Q: How does a minibinder grip a site where aromatic rings sit among acidic and basic side chains, mostly on loops? That is the problem posed by the phosphatase NudJ from Aeromonadales.

The target sequence: MFRRKIKMSERFKPFATVALIIEHEGRFLMVEEKNEFGATVFGMPSGHIDAKEGIIEAALREGYEETGCEIELTALTGIYDYVKDYETIFRFCFAAKLKQVPETFKPHDPDGEILAVRFYSKEEIFNQKEAWRTRLVGLCMNDYLNHQAFPLSIIEKVVP

The starting binder: SDAQAGAQALADVLIGRPRHRRFGEELQRLNDQAVAAGSSEALGPAYSRMKKLLRELLPALRPEEEDVVAMVKQLIDILDDALEDVAERIAAQQ

This is the structural model for those sequences.
Amino acid sequence: MFRRKIKMSERFKPFATVALIIEHEGRFLMVEEKNEFGATVFGMPSGHIDAKEGIIEAALREGYEETGCEIELTALTGIYDYVKDYETIFRFCFAAKLKQVPETFKPHDPDGEILAVRFYSKEEIFNQKEAWRTRLVGLCMNDYLNHQAFPLSIIEKVVP
Amino acid sequence: SDAQAGAQALADVLIGRPRHRRFGEELQRLNDQAVAAGSSEALGPAYSRMKKLLRELLPALRPEEEDVVAMVKQLIDILDDALEDVAERIAAQQ
């Protein structure tokens, strides 16, 4: 009887996200934006997985939306379990290549949140840790630079 | 620093809201301590206490206070990075 007085709270739901390491001629594509305090920060093209969309589909969509370019995924570089006090983020990071490098990046950004999309050198990235959108920028980049790579085939979309 | 600037901005917002004034005043006090710190050993405790204060504040915020919720979450993330930097500096001195 007393067991039914306590209702289970709704299950905790982590966020699922994707990110893209796009290297061209030794430089890496980064997206610049404002954080909640108005400071300019940067990180890899990234975003949440949408409803009815798989991990690979999300990576391709985010790459296109944030760069304005078609991309080819070449590897899964890591899966990051970022556990914070108030939320958990699962990030699936991919190596990718631009099918064609444009003279000017034109992200599909209807809310006007992207300040710039441009290539950074490794030195520019690691000398500006205070401007990283999250610590995942460094973790993902370090694993990529250490040649961590897994075949995309370990990700299987299961459909009904 | 980004942590001290963020703490100042958030403290100003909290002090201006009667429901959160005490949290804002405490955050201001801790930020004054951090600004005045002359060493990594003094800076770390100020940042740790700020993080603890923000973790106590976060569940007390109403869902419609989205702006403050976002600022609190962002500052916690900034403090995590700052504490890691402090820890690295202390380790490098040994």
């Amino acid at each position: 009887m007393f067991r039914r007085k306590i209702k289970m709270s709704e299950r905790f739901k982590p966020f699922a996200t994707v990110a893209l390491i796009i290297e061209h001629e030794g430089r890496f594509l980064m997206v610049e934006e404002k954080n909640e305090f108005g400071a300019t920060v940067f990180g890899m093209p990234s975003g949440h997985i949408d409803a009815k969309e798989g991990i690979i589909e999300a990576a391709l969509r985010e790459g296109y939306e944030e760069t304005g370019c078609e991309i080819e995924l070449t590897a899964l570089t890591g899966i990051y379990d970022y556990v914070k006090d108030y939320e958990t983020i699962f990030r699936f990071c991919f190596a990718a290549k631009l099918k064609q490098v444009p003279e000017t990046f034109k992200p599909h950004d209807p809310d006007g949140e992207i300040l710039a999309v441009r290539f950074y050198s490794k030195e520019e990235i690691f000398n500006q840790k205070e401007a990283w959108r999250t610590r995942l920028v460094g973790l993902c980049m370090n694993d990529y630079l250490n040649h961590q790579a897994f075949p995309l085939s370990i990700i299987e979309k299961v459909v009904p | 620093s980004d942590a001290q600037a963020g703490a100042q901005a958030l403290a100003d917002v909290l002090i201006g809201r009667p429901r959160h004034r005490r949290f804002g005043e405490e955050l201001q006090r801790l930020n004054d301590q951090a600004v005045a710190a002359g060493s990594s050993e003094a800076l770390g405790p100020a940042y740790s206490r700020m993080k603890k204060l923000l973790r106590e504040l976060l569940p007390a915020l109403r869902p419609e206070e989205e702006d403050v919720v976002a600022m609190v979450k962002q500052l916690i993330d900034i403090l995590d990075d700052a504490l890691e930097d402090v820890a690295e500096r202390i380790a490098a001195q040994q």

A: It has to cover the rings while accommodating the charges beside them. All structures and outcomes here are computed, not measured, and may be mistaken. Each trial alters the best binder so far, called the reference.

Q: The first trial swaps aspartate 80 to tryptophan, in binder helix 4, where the aspartate grazes target Arg135. What happens?

A: Predicted binding is far weaker, and no reliable binding arrangement emerges. The bulky ring may not fit this polar edge.

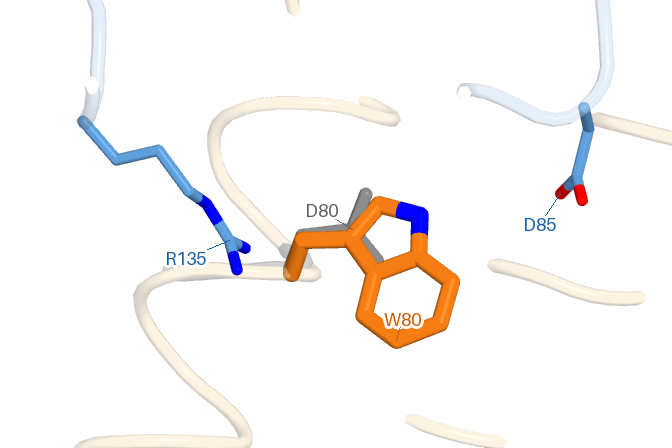
Aspartate 80 to tryptophan is overlaid on the reference pose, with the old side chain gray, the new one orange, and target Asp85 and Arg135 blue. Dashes in these pictures mark polar contacts in a single prediction; the description keeps to bonds found in a majority of the models.

Q: What about lysine 73 to isoleucine? This helix 4 lysine lies against target Tyr86 and hydrogen-bonds to it through its own backbone.

A: Predicted affinity decreases sharply, leaving the binder's placement uncertain. Isoleucine has the same backbone, so the likely loss is the long side chain's fit against the ring.

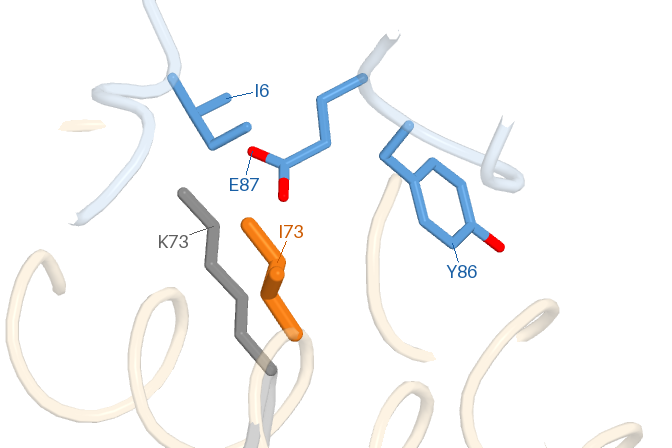
Lysine 73 to isoleucine is shown with target Ile6, Tyr86 and Glu87.

Q: Next, arginine 55 to glutamate accompanies aspartate 80 to tryptophan. Arg55, in helix 3, forms a salt bridge with target Asp85, while Asp80 skims target Arg135.

A: The pair gives much weaker predicted binding and no dependable complex. Glutamate could repel Asp85, but the tryptophan is damaging by itself, so the glutamate's share is unknown.

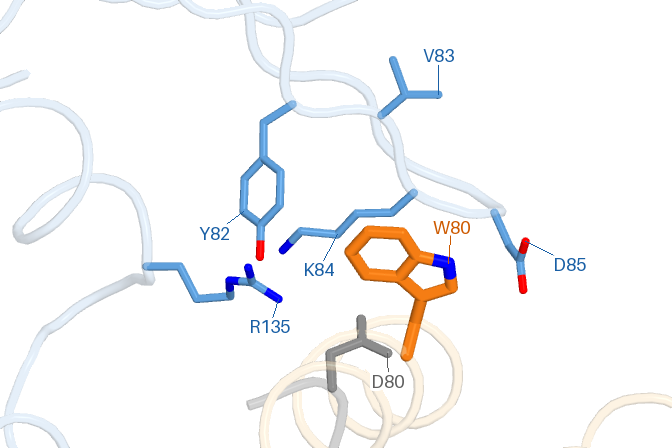
Aspartate 80 to tryptophan appears near target Tyr82, Lys84, Asp85 and Arg135.

Q: And leucine 75 to arginine with aspartate 81 to glutamate? On helix 4, Leu75 touches target Phe37 and Asp81 pairs with target Arg135.

A: There is a large decrease in predicted affinity, with no trustworthy contacts to inspect. A charge in the nonpolar patch around Phe37 is a plausible cause, though neither swap is isolated.

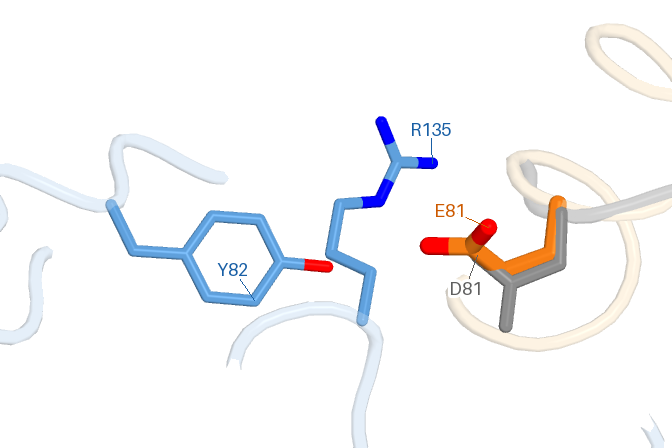
Aspartate 81 to glutamate is overlaid on the reference pose beside target Tyr82 and Arg135.

Q: Binder Ala9, in helix 1, also touches target Phe37. What does alanine 9 to tyrosine do?

A: Predicted affinity is about the same, so the reference stays. Tyrosine still meets Phe37, and its extra ring apparently adds little.

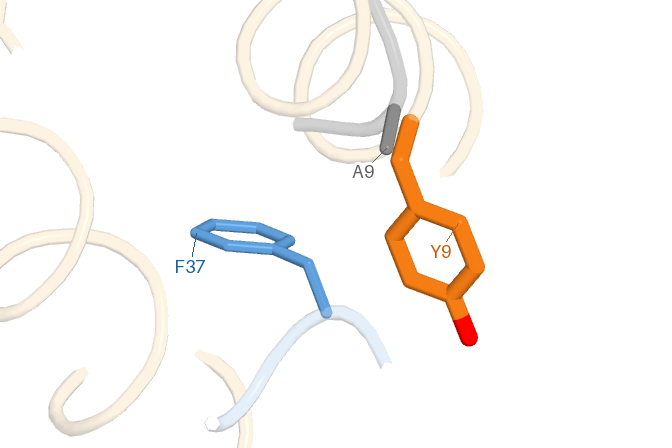
Alanine 9 to tyrosine is shown beside target Phe37.

Q: How about alanine 70 to arginine, where helix 4 rests against target Glu36?

A: Predicted binding is much stronger, and this becomes the reference. Arginine keeps the contact and adds a salt bridge to Glu36, probably the main benefit, since alanine offers that acid no partner. Binder Lys51 also gains a bridge to target Asp85.

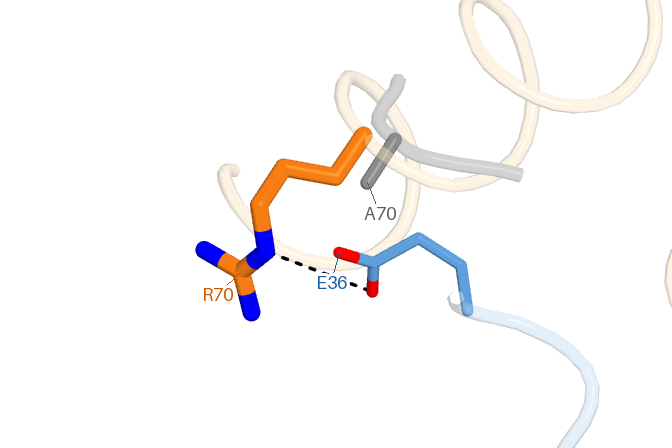
Alanine 70 to arginine is shown with target Glu36.

Q: Now take lysine 73 to glutamate plus glutamate 88 to aspartate. Lys73 lies along target Tyr86, and Glu88, farther down helix 4, brushes target Lys129.

A: Predicted affinity decreases greatly, and the binder cannot be placed with confidence. The earlier isoleucine result points toward losing Lys73 as the cause, but this trial cannot separate the swaps.

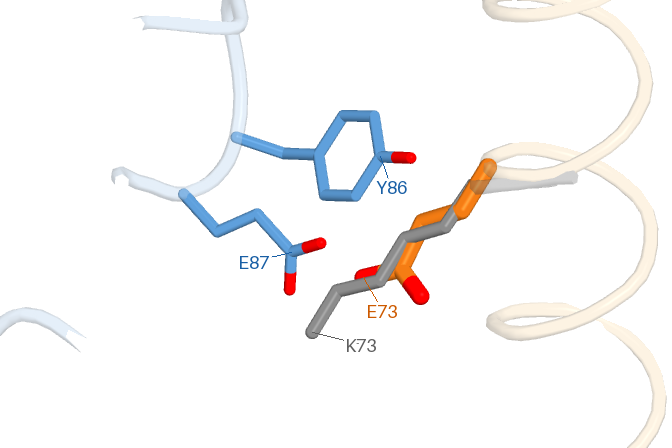
Lysine 73 to glutamate appears with target Tyr86 and Glu87.

Q: What of aspartate 77 to leucine? This helix 4 aspartate nestles against target Lys84 and Tyr86, with a salt bridge to the first and a hydrogen bond to the second.

A: Binding is predicted to be far weaker, with no well-defined complex. Leucine can make neither polar interaction, which probably explains the loss.

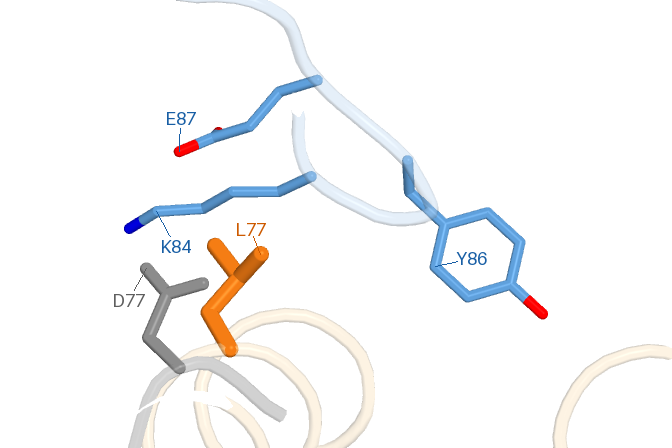
Aspartate 77 to leucine is shown among target Lys84, Tyr86 and Glu87.

Q: Another trial combines aspartate 2 to alanine and arginine 55 to lysine. Asp2, in helix 1, sits near the similarly charged target Glu130, and Arg55 bridges to target Asp85.

A: Predicted affinity increases, and both swaps enter the reference. Ala2 only grazes Glu130, and Lys55 keeps the contact and bridge with Asp85, though binder Lys51 loses its own bridge there. Reduced repulsion may help, but neither swap can be credited alone.

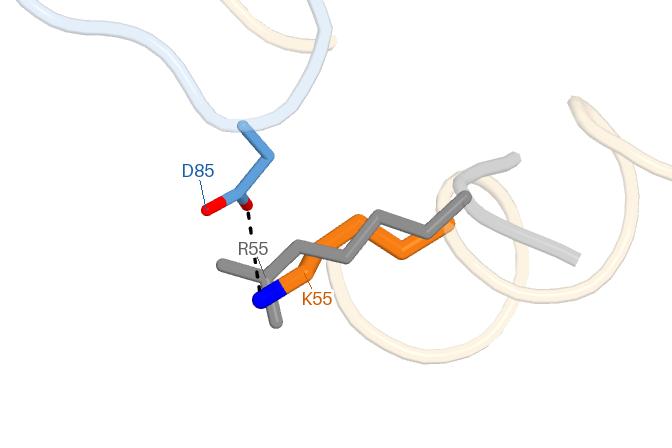
Arginine 55 to lysine is shown beside target Asp85.

Q: Back at the contact with target Phe37, what about alanine 9 to threonine?

A: Predicted binding is essentially unchanged, and alanine stays. Threonine also touches the ring, suggesting a tolerant position.

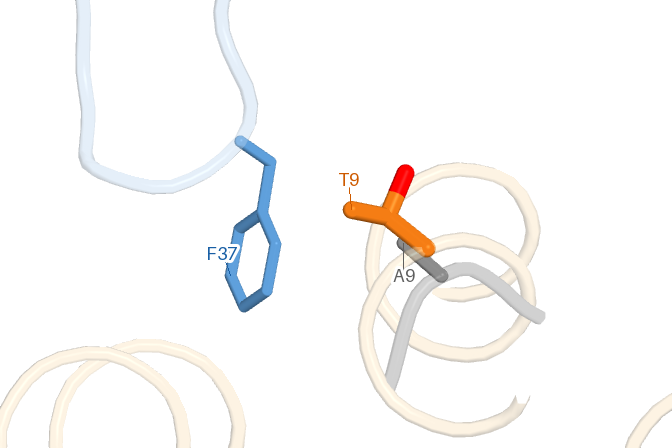
Alanine 9 to threonine appears with target Phe37.

Q: And lysine 73 to asparagine, at the contact with target Tyr86?

A: Much weaker binding is predicted, with no credible arrangement of the two proteins. Nonpolar, acidic and neutral polar replacements are all shorter than lysine, so its reach, its charge or both may matter.

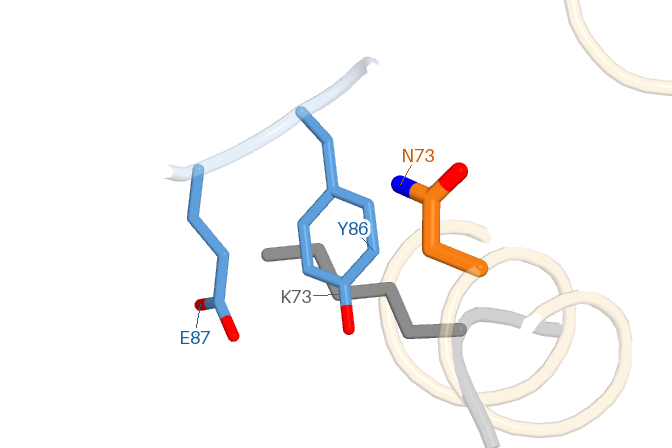
Lysine 73 to asparagine is shown with target Tyr86 and Glu87.

Q: What follows from glutamine 74 to histidine? From helix 4, Gln74 touches target Asn35, Glu36 and Phe37, and hydrogen-bonds to the Glu36 backbone.

A: Predicted affinity decreases steeply. Histidine touches the same residues and still hydrogen-bonds to Glu36, but no longer to its backbone. The rigid ring may be unable to reproduce glutamine's hold on the loop.

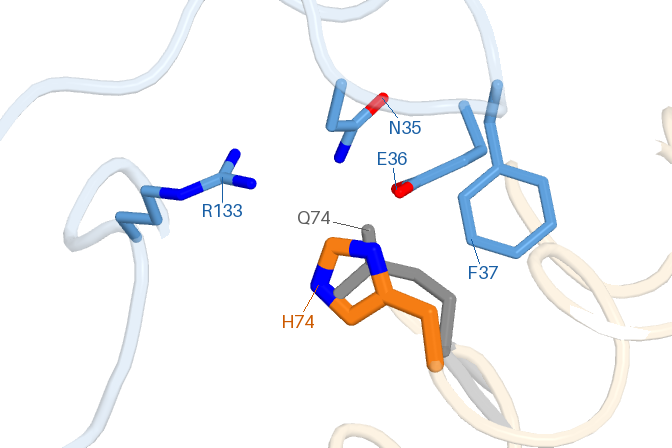
Glutamine 74 to histidine appears with target Asn35, Glu36, Phe37 and Arg133.

Q: Next is alanine 42 to proline, at a helix 3 position with no lasting target contact.

A: Predicted affinity holds roughly level, and the swap is not kept. Proline makes no lasting contact either. The backbone of binder Asp80 gains a hydrogen bond to target Arg135, without evident benefit.

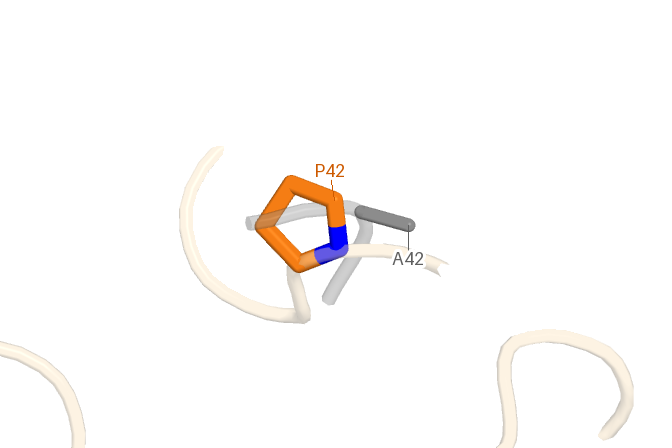
Alanine 42 to proline is shown with no target residue near enough to draw.

Q: What about lysine 55 to leucine? The lysine rests on target Asp85 and forms a salt bridge with it.

A: Predicted binding is stronger, making this the reference. Leucine still lies against Asp85, while binder Lys51 regains its bridge to that acid. Binder Asp77 packs against target Tyr86, although binder Asp80 now sits near Asp85's like charge. Perhaps leucine supplies the packing while Lys51 takes over the charge pairing.

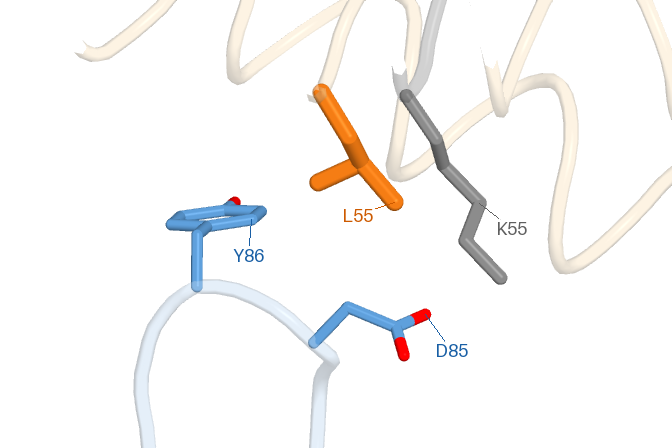
Lysine 55 to leucine is shown with target Asp85 and Tyr86.

Q: How does leucine 75 to isoleucine fare, where the leucine meets target Phe37?

A: The decrease in predicted affinity is large. Isoleucine still touches Phe37, but binder Ile78 no longer does. Branching closer to the backbone may disturb the fit around the ring.

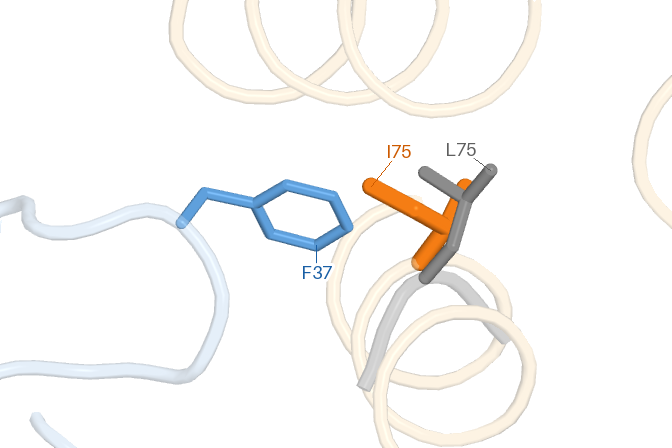
Leucine 75 to isoleucine appears beside target Phe37.

Q: And glutamate 88 to aspartate alone? In this reference, Glu88 has no persistent target contact.

A: Predicted binding hardly moves, and the reference stands. Aspartate finds no steady partner either, which supports attributing the earlier paired loss to position 73.

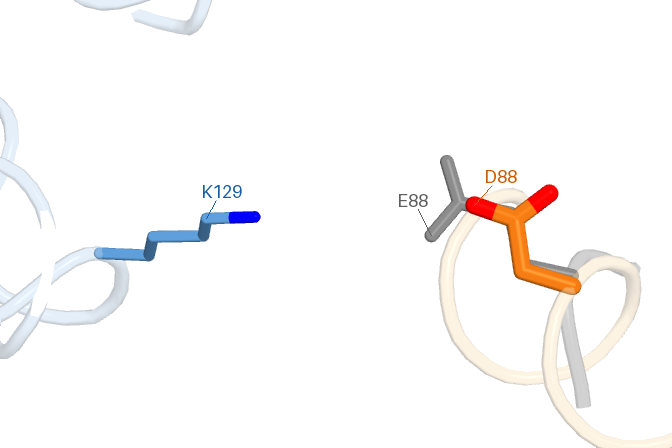
Glutamate 88 to aspartate is shown with target Lys129.

Q: What about alanine 9 to leucine with aspartate 77 to threonine? Ala9 touches target Phe37, and Asp77 engages target Lys84 and Tyr86.

A: Together they make predicted binding far weaker. Leu9 touches Phe37, now joined by binder Leu10, and binder Asp80 no longer crowds target Asp85. Thr77 hydrogen-bonds to Lys84 but lacks the salt bridge and the Tyr86 contacts. That is the likelier cause, given the tolerance at position 9, though neither swap is tested alone.

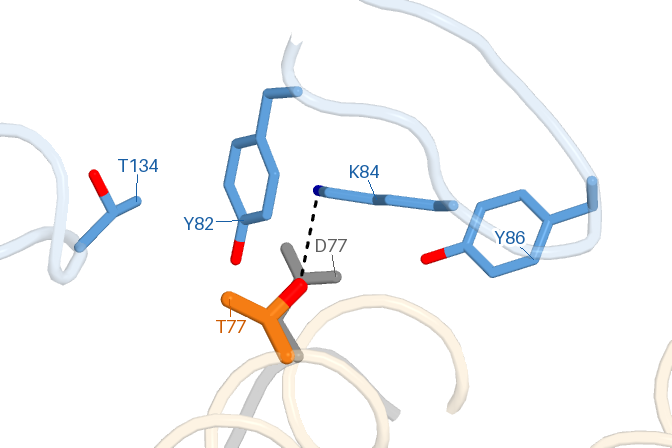
Aspartate 77 to threonine appears with target Tyr82, Lys84, Tyr86 and Thr134.

Q: Which design comes out best overall?

A: The one carrying aspartate 2 to alanine, arginine 55 to leucine and alanine 70 to arginine. Its predicted binding is far stronger than the starting binder's, and its interface is modelled with confidence.

Its sequence: SAAQAGAQALADVLIGRPRHRRFGEELQRLNDQAVAAGSSEALGPAYSRMKKLLLELLPALRPEEEDVVRMVKQLIDILDDALEDVAERIAAQQ

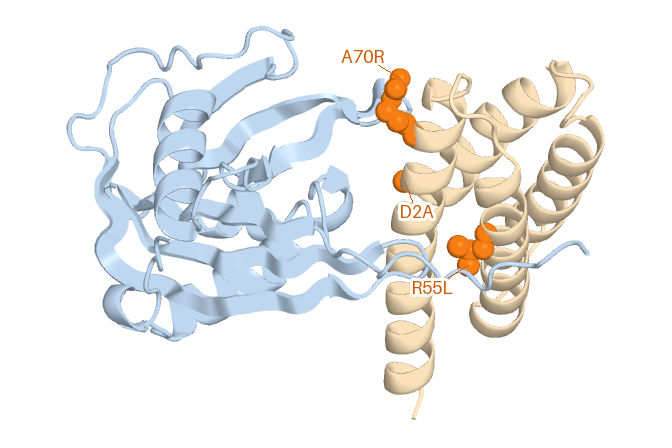
The whole final complex shows the target in pale blue and the binder in pale orange, with side chains that differ from the start as orange spheres.

Q: So what does this target want from a binder?

A: The predictions favor close packing around its two loop aromatics, mostly from helix 4. Target Phe37 is covered by binder Ala9, Met71, Gln74, Leu75 and Ile78, and target Tyr86 by binder Leu58, Lys73, Ile76 and Asp77. Position 75 prefers leucine's shape and 73 the long, positive lysine, while 9 tolerates larger residues without gain.

Around the rings, they favor matched polar partners: arginine at 70 for target Glu36, glutamine at 74 for that residue's backbone, and aspartate at 77 for target Lys84 and Tyr86. Leucine at 55 suits target Asp85, with binder Lys51 supplying the charge, and binder Glu84 pairs with target Arg135.

They argue against tryptophan at 80, reshaping Leu75, or giving up Lys73, Gln74 or Asp77. Even a similar side chain that still touches the target can cost much of the predicted affinity.